# Sequence changes in a minibinder against YbeY

The target is endoribonuclease YbeY from Chloroflexota.

Target sequence: MTIYLDIQEPYQELVRPARLEEAAQSALDAALATGDITILITDDETVADLNRRYLGKEGPTDVLSFPMRDPHAPDDFPLPPDEPPYLGDILIALPYTQRQAQREGRALEDELALLVVHGVLHLLGYDHATPEEKARMWARQNAILAELGLPPLAV

Starting binder sequence: LDELFRIFPQSIFNFIKRLIRIEYAEEDPEIAQNLFFELDPENGIVYVYDENGNLLEEVKVEDILEKYSDKYKSAMKDTNRRAKFR

Folding the sequences together gives this model.
Amino acid sequence: MTIYLDIQEPYQELVRPARLEEAAQSALDAALATGDITILITDDETVADLNRRYLGKEGPTDVLSFPMRDPHAPDDFPLPPDEPPYLGDILIALPYTQRQAQREGRALEDELALLVVHGVLHLLGYDHATPEEKARMWARQNAILAELGLPPLAV
Amino acid sequence: LDELFRIFPQSIFNFIKRLIRIEYAEEDPEIAQNLFFELDPENGIVYVYDENGNLLEEVKVEDILEKYSDKYKSAMKDTNRRAKFR
């Protein structure tokens, strides 16, 4: 299992790769999941362009998740036994995330770890479109945050 | 090289691996299951090897994306994408 971490050059000194890898691994372990993922730490414009192009939404956001496949659709092609599945990509807008962490009085590193956990759960099919879905996702998310030594999310 | 490949090189690599396995499986499913792949992300080339390490072909990422761009872009739109809200 491999976590591909791509930190764009302006942000490399702001991010500790080992912490993000730990967050991703903890989320996969908690969900009893295996697979390869990519985490891209990038600028606001890249995330905003993809948000508009593929989700039809305007405005800033901190994280997007792109599952390799619809987790609710049948798998058309079995993988070889020794090849890990590719789960998808997580894109984080670092400048947006910095501003949010400052507004909330949280360390940037902690905010990034939260976003990574949140993104991995989305790649695994968790969602928060209904109150029942949110309750399930937040329960799993908060358990992972506790393992990472992070405070739980409030409502 | 395609902008999507610069952003999503691993997703596109996995998409291409699946396409190539399907093509080989039309001849021999056992061969398709035992293929090895390497990605050259700087030059946008996928190398395809048999189980013995013999190079079978080199595939340019841009050629595959040009041929299958509608399929890949449709998959990007149909996947479960989420933004975090506070």
């Amino acid at each position: 299992m491999t976590i591909y971490l791509d930190i764009q050059e302006p942000y490399q000194e702001l991010v500790r790769p080992a912490r993000l890898e730990e967050a991703a691994q903890s989320a996969l372990d908690a969900a009893l999941a295996t697979g390869d993922i990519t985490i891209l730490i990038t600028d606001d414009e890249t995330v905003a362009d993809l948000n508009r192009r593929y989700l039809g939404k305007e405005g800033p956001t901190d994280v997007l998740s792109f599952p390799m496949r619809d987790p609710h659709a049948p798998d058309d092609f079995p993988l070889p036994p020794d090849e890990p599945p590719y789960l998808g990509d997580i894109l984080i807008a670092l400048p947006y995330t910095q501003r949010q962490a400052q507004r909330e009085g949280r360390a940037l590193e902690d905010e990034l770890a939260l976003l990574v956990v949140h993104g991995v759960l989305h790649l695994l099919g968790y969602d928060h479109a209904t109150p029942e879905e949110k309750a399930r996702m937040w329960a799993r998310q908060n358990a992972i945050l506790a393992e990472l030594g992070l405070p739980p999310l409030a409502v | 090289l395609d902008e999507l490949f610069r952003i999503f090189p691993q997703s596109i690599f996995n998409f291409i691996k699946r396409l190539i396995r399907i093509e080989y499986a039309e001849e021999d499913p056992e061969i398709a299951q035992n293929l090895f792949f390497e990605l050259d992300p700087e030059n946008g080339i996928v190398y395809v090897y048999d189980e013995n390490g013999n190079l079978l072909e080199e595939v340019k990422v841009e050629d595959i994306l040009e041929k299958y761009s509608d399929k890949y872009k449709s998959a990007m739109k149909d996947t479960n994408r989420r933004a975090k809200f506070r």

All structures and effects on binding are computed with a model rather than measured.

## 1. S11L

Binder Ser11, in helix 2, rests against target Tyr86. With leucine here, the design ranks far worse than its parent, the best design so far, and the change is dropped. The variant has no reliable pose. One possible reason is that a purely nonpolar side chain suits the nearby target Asp89 poorly.

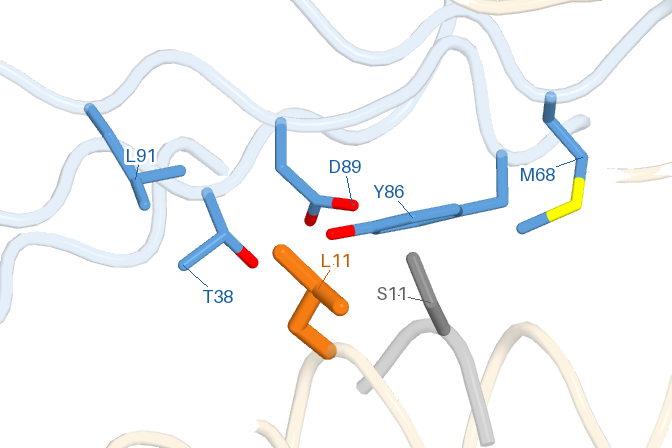
S11L with the old side chain in gray, the new one in orange, and target residues including Met68, Tyr86 and Asp89 in blue. In every panel, a dashed line is a polar contact in that particular model; the text goes by what most predictions agree on, which may be fewer bonds.

## 2. K17E

Further along helix 2, binder Lys17 forms a salt bridge with target Glu83. Reversing its charge gives a far poorer predicted binder, so lysine stays. The model cannot place the variant with confidence, plausibly because an attraction to Glu83 has become a repulsion.

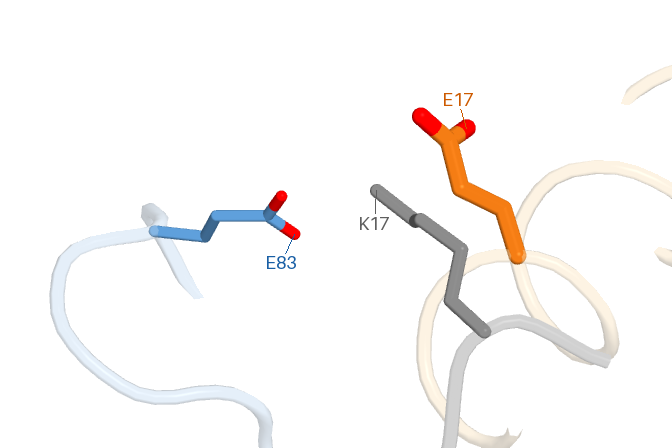
K17E beside target Glu83.

## 3. L4G

Binder Leu4, in helix 1, only grazes target Tyr54. Predicted binding is greatly reduced with glycine, and leucine is retained. No dependable pose emerges. So light a contact hardly explains the loss, but glycine is flexible and offers no side chain for packing, so it may destabilize the helix.

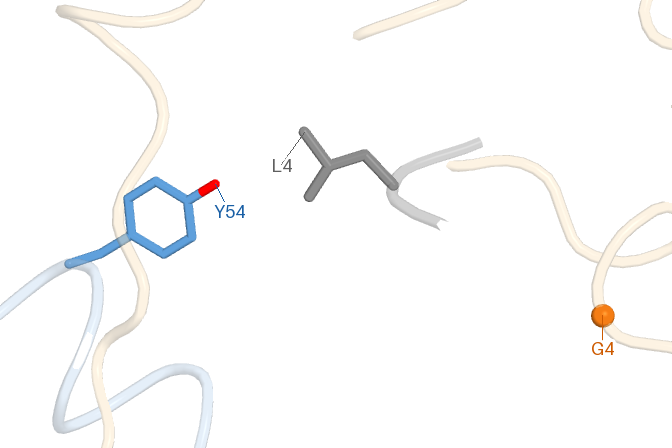
L4G near target Tyr54, with the variant laid onto the parent's pose.

## 4. A83K

Ala83, in the binder's C-terminal loop, brushes target Val63 and Leu64. The lysine variant ranks about the same, leaving the parent in place. Lys83 makes only marginal contact with Val63, while binder Ile7 gains contact with target Leu50. The added charge appears to find no steady partner.

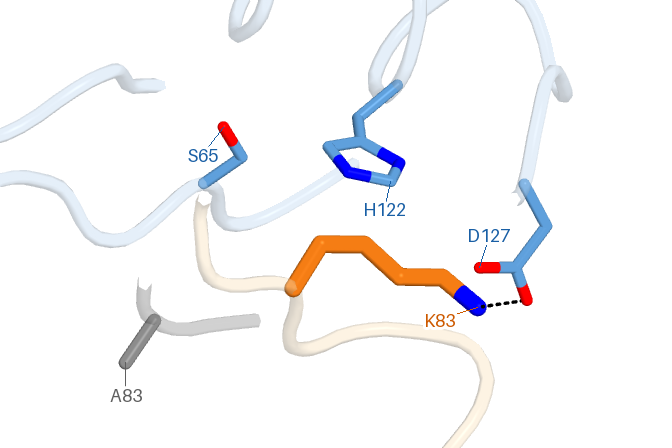
A83K with target Ser65, His122 and Asp127, the parent laid onto the new pose.

## 5. F15L

Binder Phe15, in helix 2, lies in light contact with target Met68. Leucine makes a much poorer predicted binder and is not kept. Its pose is uncertain, and the contacts do not account for the size of the effect. The aromatic ring may help support the binder's own fold.

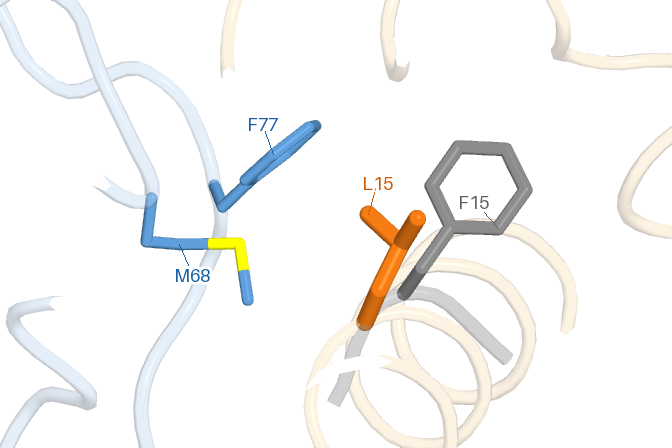
F15L near target Met68 and Phe77.

## 6. F8M

From the loop before helix 2, binder Phe8 nestles among target Leu50, Phe66, Asp89 and Leu91. The methionine variant ranks far worse, so Phe8 remains. The model finds no convincing arrangement for the complex. Methionine is hydrophobic, but its flexible chain probably fills this mostly nonpolar patch less well than a rigid ring.

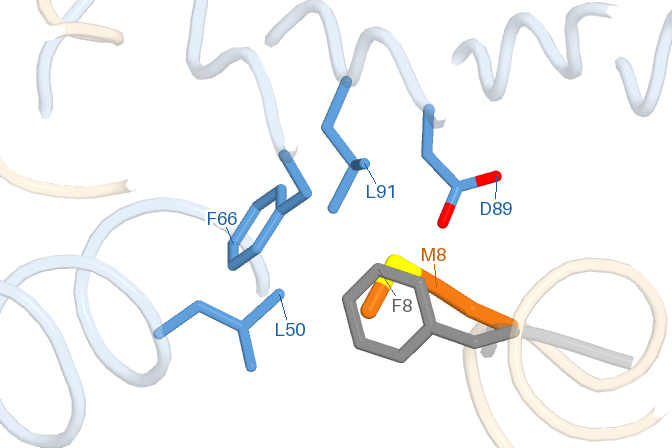
F8M among target Leu50, Phe66, Asp89 and Leu91.

## 7. R86N

The binder's last residue, Arg86, forms salt bridges with target Asp62 and Glu111. It also lies against and hydrogen-bonds to target Gln100, close to the like charge of target Arg106. Predicted binding is improved with asparagine, and this variant becomes the parent.

Asn86 holds no lasting contact. Elsewhere, binder Phe15 and Arg18 now meet target Met68 and Leu79, respectively, and binder Gln33 hydrogen-bonds to the backbone of target Pro78. In this pose, releasing the tail may relieve repulsion and let the rest of the binder settle.

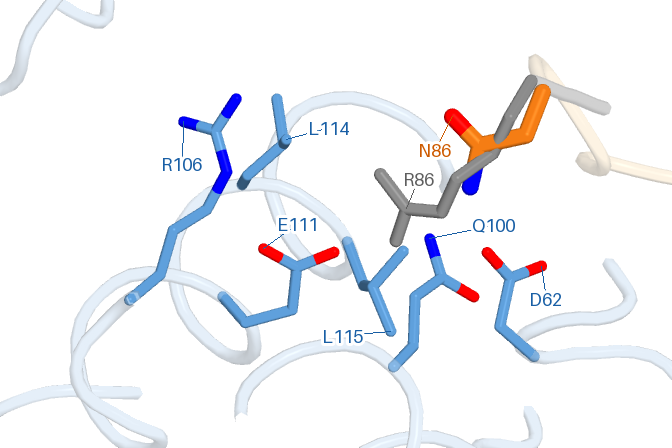
R86N with target Asp62, Gln100, Arg106 and Glu111.

## 8. Q33Y

Binder Gln33, in helix 3, donates a hydrogen bond to the backbone of target Pro78. Tyrosine leaves predicted binding essentially unchanged and is not carried forward. Its ring lies along target Pro78, Leu79, Pro80 and Pro81, but the hydrogen bond disappears, as do the contacts of binder Ser11 with target Tyr86 and binder Phe15 with target Met68. The gains and losses seem to cancel.

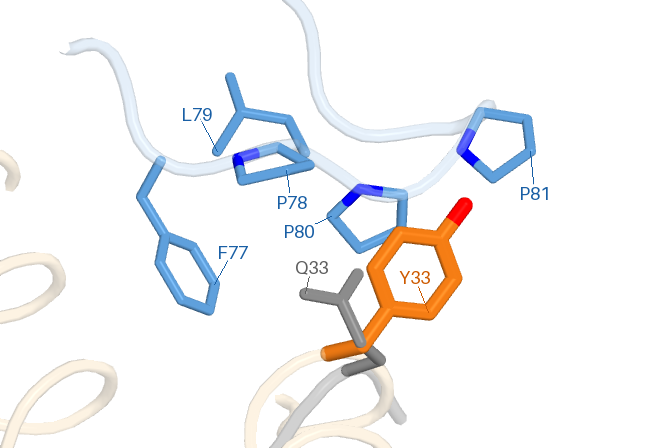
Q33Y along target residues Phe77 to Pro81.

## 9. R81T

In the current parent, Arg81 of binder helix 5 leans on target His122 and forms a salt bridge with target Asp127. The threonine variant ranks far worse and is set aside.

The pose shifts, with Thr81 hydrogen-bonding to target Asp62 and touching target Leu115 and His118. Binder Ser11, Gln33 and Tyr72 gain contacts, while binder Gln10 and Arg18 lose theirs with target Tyr86 and Leu79. The new interactions apparently do not repay the lost salt bridge, though the rearrangement obscures the cause.

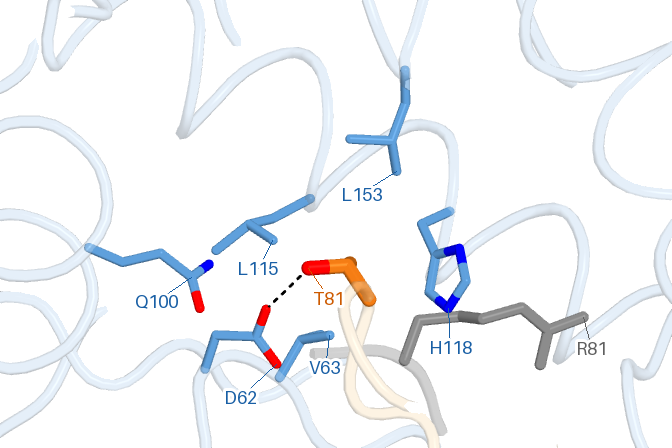
R81T with target Asp62, Leu115 and His118, the parent laid onto the new pose.

## 10. N80F

Binder Asn80, also in helix 5, just reaches target Leu55, Ser65 and Phe66. With phenylalanine the design is a better predicted binder, and it becomes the parent.

The ring sits against target Tyr54, Leu55 and Phe66, probably burying hydrophobic surface that a small amide covers poorly. The pose also moves. Binder Ile7, Thr79 and Arg82 gain contacts with target Thr46, Phe66 and Pro67, respectively, while binder Phe15, Arg18 and Ala25 lose theirs with target Met68, Leu79 and Phe77.

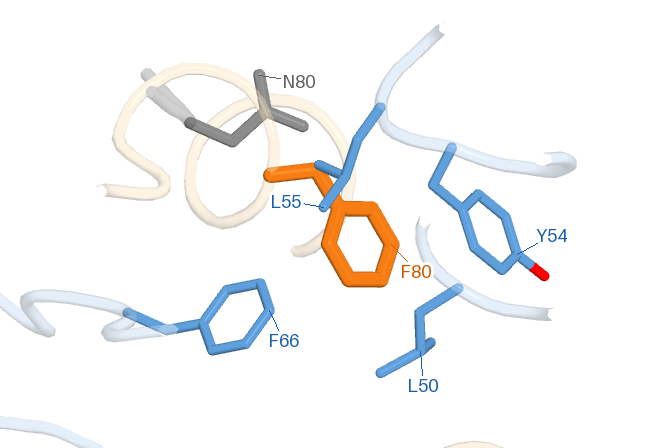
N80F with target Leu50, Tyr54, Leu55 and Phe66, the parent laid onto the new pose.

## 11. N86R

Binder Asn86 now hydrogen-bonds to target Asp62 and His118 and touches target Val63. Restoring arginine improves predicted binding, and the change is carried forward with Phe80.

Arg86 extends along target Leu115 and His118 and forms salt bridges with target Asp62 and Glu111, although target Arg106 is still close. Taken with step 7, this suggests that the preferred residue depends on context: the pose adopted with Phe80 may seat arginine more favorably.

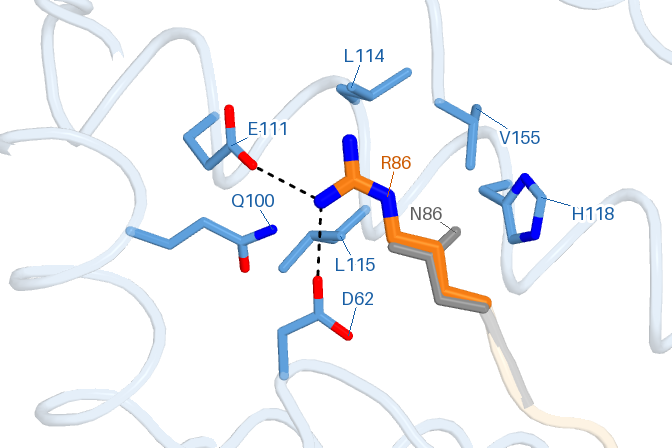
N86R with target Asp62, Glu111, Leu115 and His118.

## 12. F85I

Phe85, in the binder's tail, lies against target Leu55, Lys57 and Leu64, and its backbone hydrogen-bonds to target His122. The isoleucine variant ranks worse, so the parent stands.

Ile85 keeps those packing partners and adds target Thr61, but lacks the bond to His122. New hydrogen bonds from binder Arg18 and Arg86 do not compensate. A side chain branched near the backbone may fit this surface less well than a flat ring.

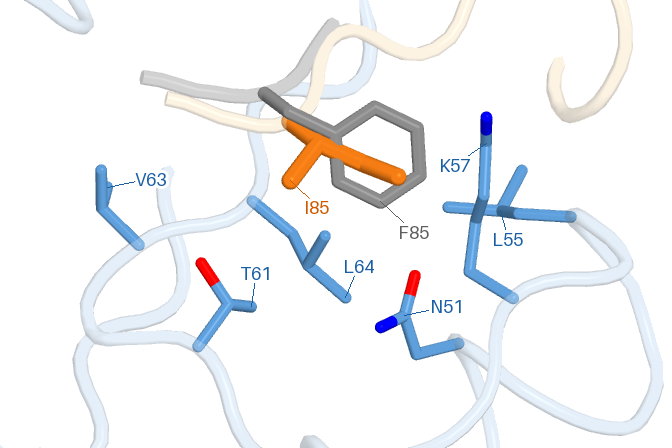
F85I with target Leu55, Lys57, Thr61 and Leu64.

## 13. R82K

Arg82, in binder helix 5, hydrogen-bonds to the target backbone at Pro67 and Met68 and rests on target Pro67, Arg69 and Asp70. Predicted binding is about the same with lysine, and arginine is kept. Lys82 retains only the bond to Met68, which suggests that the other contacts add little.

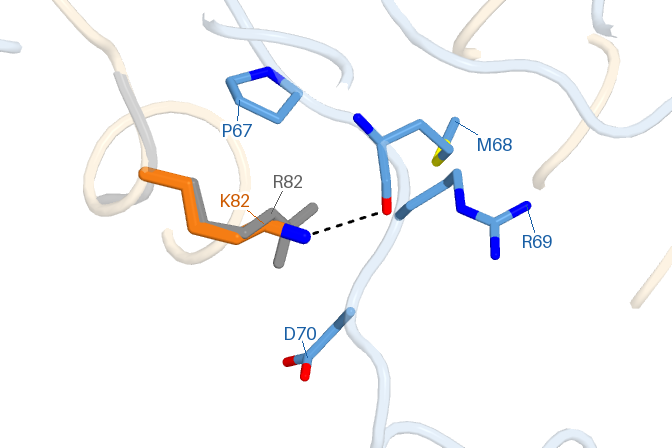
R82K beside target Pro67, Met68, Arg69 and Asp70.

## 14. F80L

Binder Phe80 covers target Tyr54, Leu55 and Phe66. Replacing it with leucine gives a far poorer predicted binder, and the change is dropped. Leu80 still touches Tyr54 and Phe66 but no longer Leu55. Together with step 10, this implies that the patch needs the reach and flat face of a ring as well as hydrophobicity.

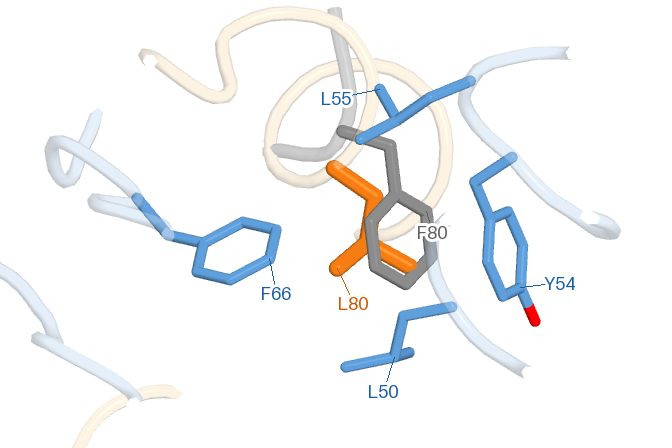
F80L with target Leu50, Tyr54, Leu55 and Phe66.

## 15. F8E

Binder Phe8 still occupies the patch formed by target Leu50, Phe66, Asp89 and Leu91. Glutamate sharply reduces predicted binding and is not adopted. No trustworthy pose results. The change removes the ring, as in step 6, and likely adds the cost of placing a negative charge among nonpolar residues and beside Asp89.

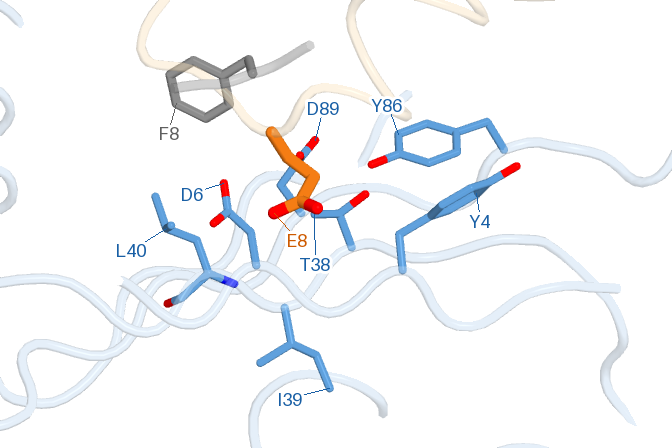
F8E with target Tyr4, Asp6, Leu40, Tyr86 and Asp89, the variant laid onto the parent's pose.

## 16. R86H

Binder Arg86 pairs with target Asp62 and Glu111 and lies along target Leu115 and His118. The histidine variant ranks far worse, so arginine stays.

His86 keeps the packing and hydrogen-bonds to Asp62 and, backbone to backbone, to target Val63. The salt bridges are gone, as is the bond from binder Phe85 to target His122. Like asparagine, the shorter and mostly neutral histidine probably cannot replace arginine's charge pairing in this pose.

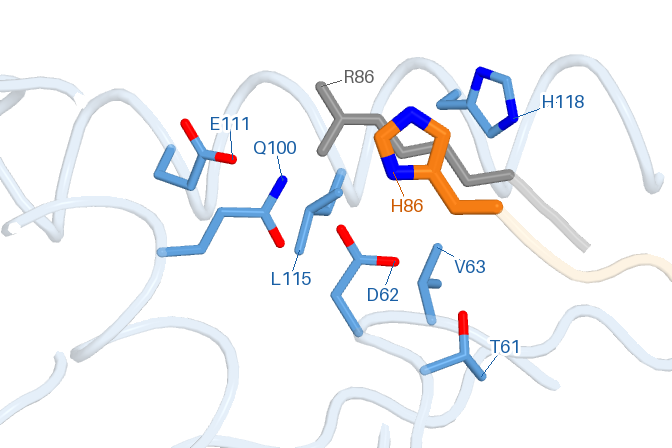
R86H with target Asp62, Val63, Glu111, Leu115 and His118.

## 17. S11R

In this parent, binder Ser11 hydrogen-bonds to target Asp89. The arginine variant ranks better and becomes the parent.

Arg11 forms a salt bridge with Asp89, hydrogen-bonds to the target backbone at Phe66 and Pro67, and lies against target Phe66, Met68 and Tyr86. Binder Lys84 gains contact with Pro67 as binder Arg82 loses its bond there. Set beside leucine in step 1, which had a different parent, this suggests that the site accepts bulk when a polar tip can satisfy Asp89.

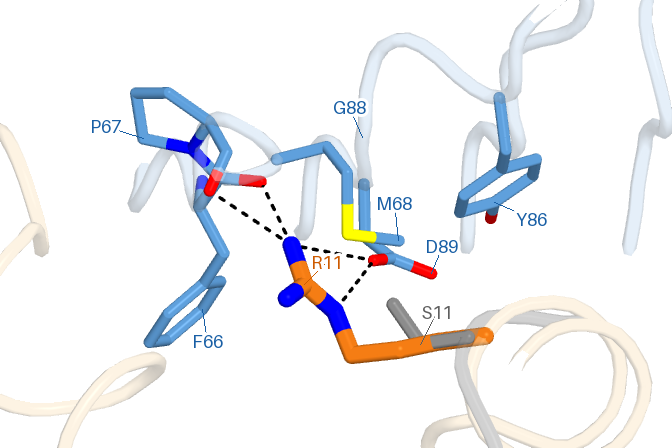
S11R with target Phe66, Pro67, Met68, Tyr86 and Asp89.

## The best design and what the predictions favor

Best design: LDELFRIFPQRIFNFIKRLIRIEYAEEDPEIAQNLFFELDPENGIVYVYDENGNLLEEVKVEDILEKYSDKYKSAMKDTFRRAKFR

It differs from the start by S11R and N80F, position 86 having returned to arginine. It is a far better predicted binder than the start, and its interface is modelled with confidence.

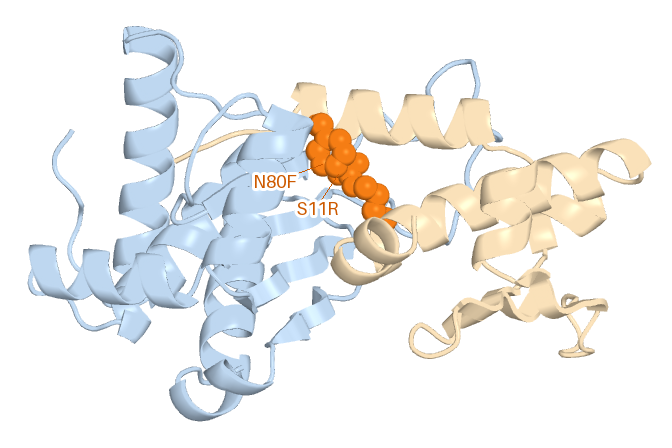
The final complex, with the target in pale blue, the binder in pale orange and the side chains that differ from the start as orange spheres.

The predictions favor aromatic rings on the target's hydrophobic surface around Leu50, Tyr54, Leu55, Leu64 and Phe66. Binder Phe8 and Phe80 appear to carry this part of the interface, with help from Phe85. Every nonaromatic alternative tested at these positions ranks worse, even when hydrophobic.

They also favor long, positively charged side chains facing the target's acidic residues: binder Arg11 at target Asp89, binder Lys17 at target Glu83 and, once Phe80 is present, binder Arg86 at target Asp62 and Glu111. Binder positions 33, 82 and 83 tolerate the changes tested without benefit.

Changes to avoid in the binder, by these predictions, include acidic residues at 8 or 17, leucine at 11, threonine at 81 and histidine at 86. Leu4 and Phe15 are also best retained, since a residue with little target contact can still matter greatly to predicted binding.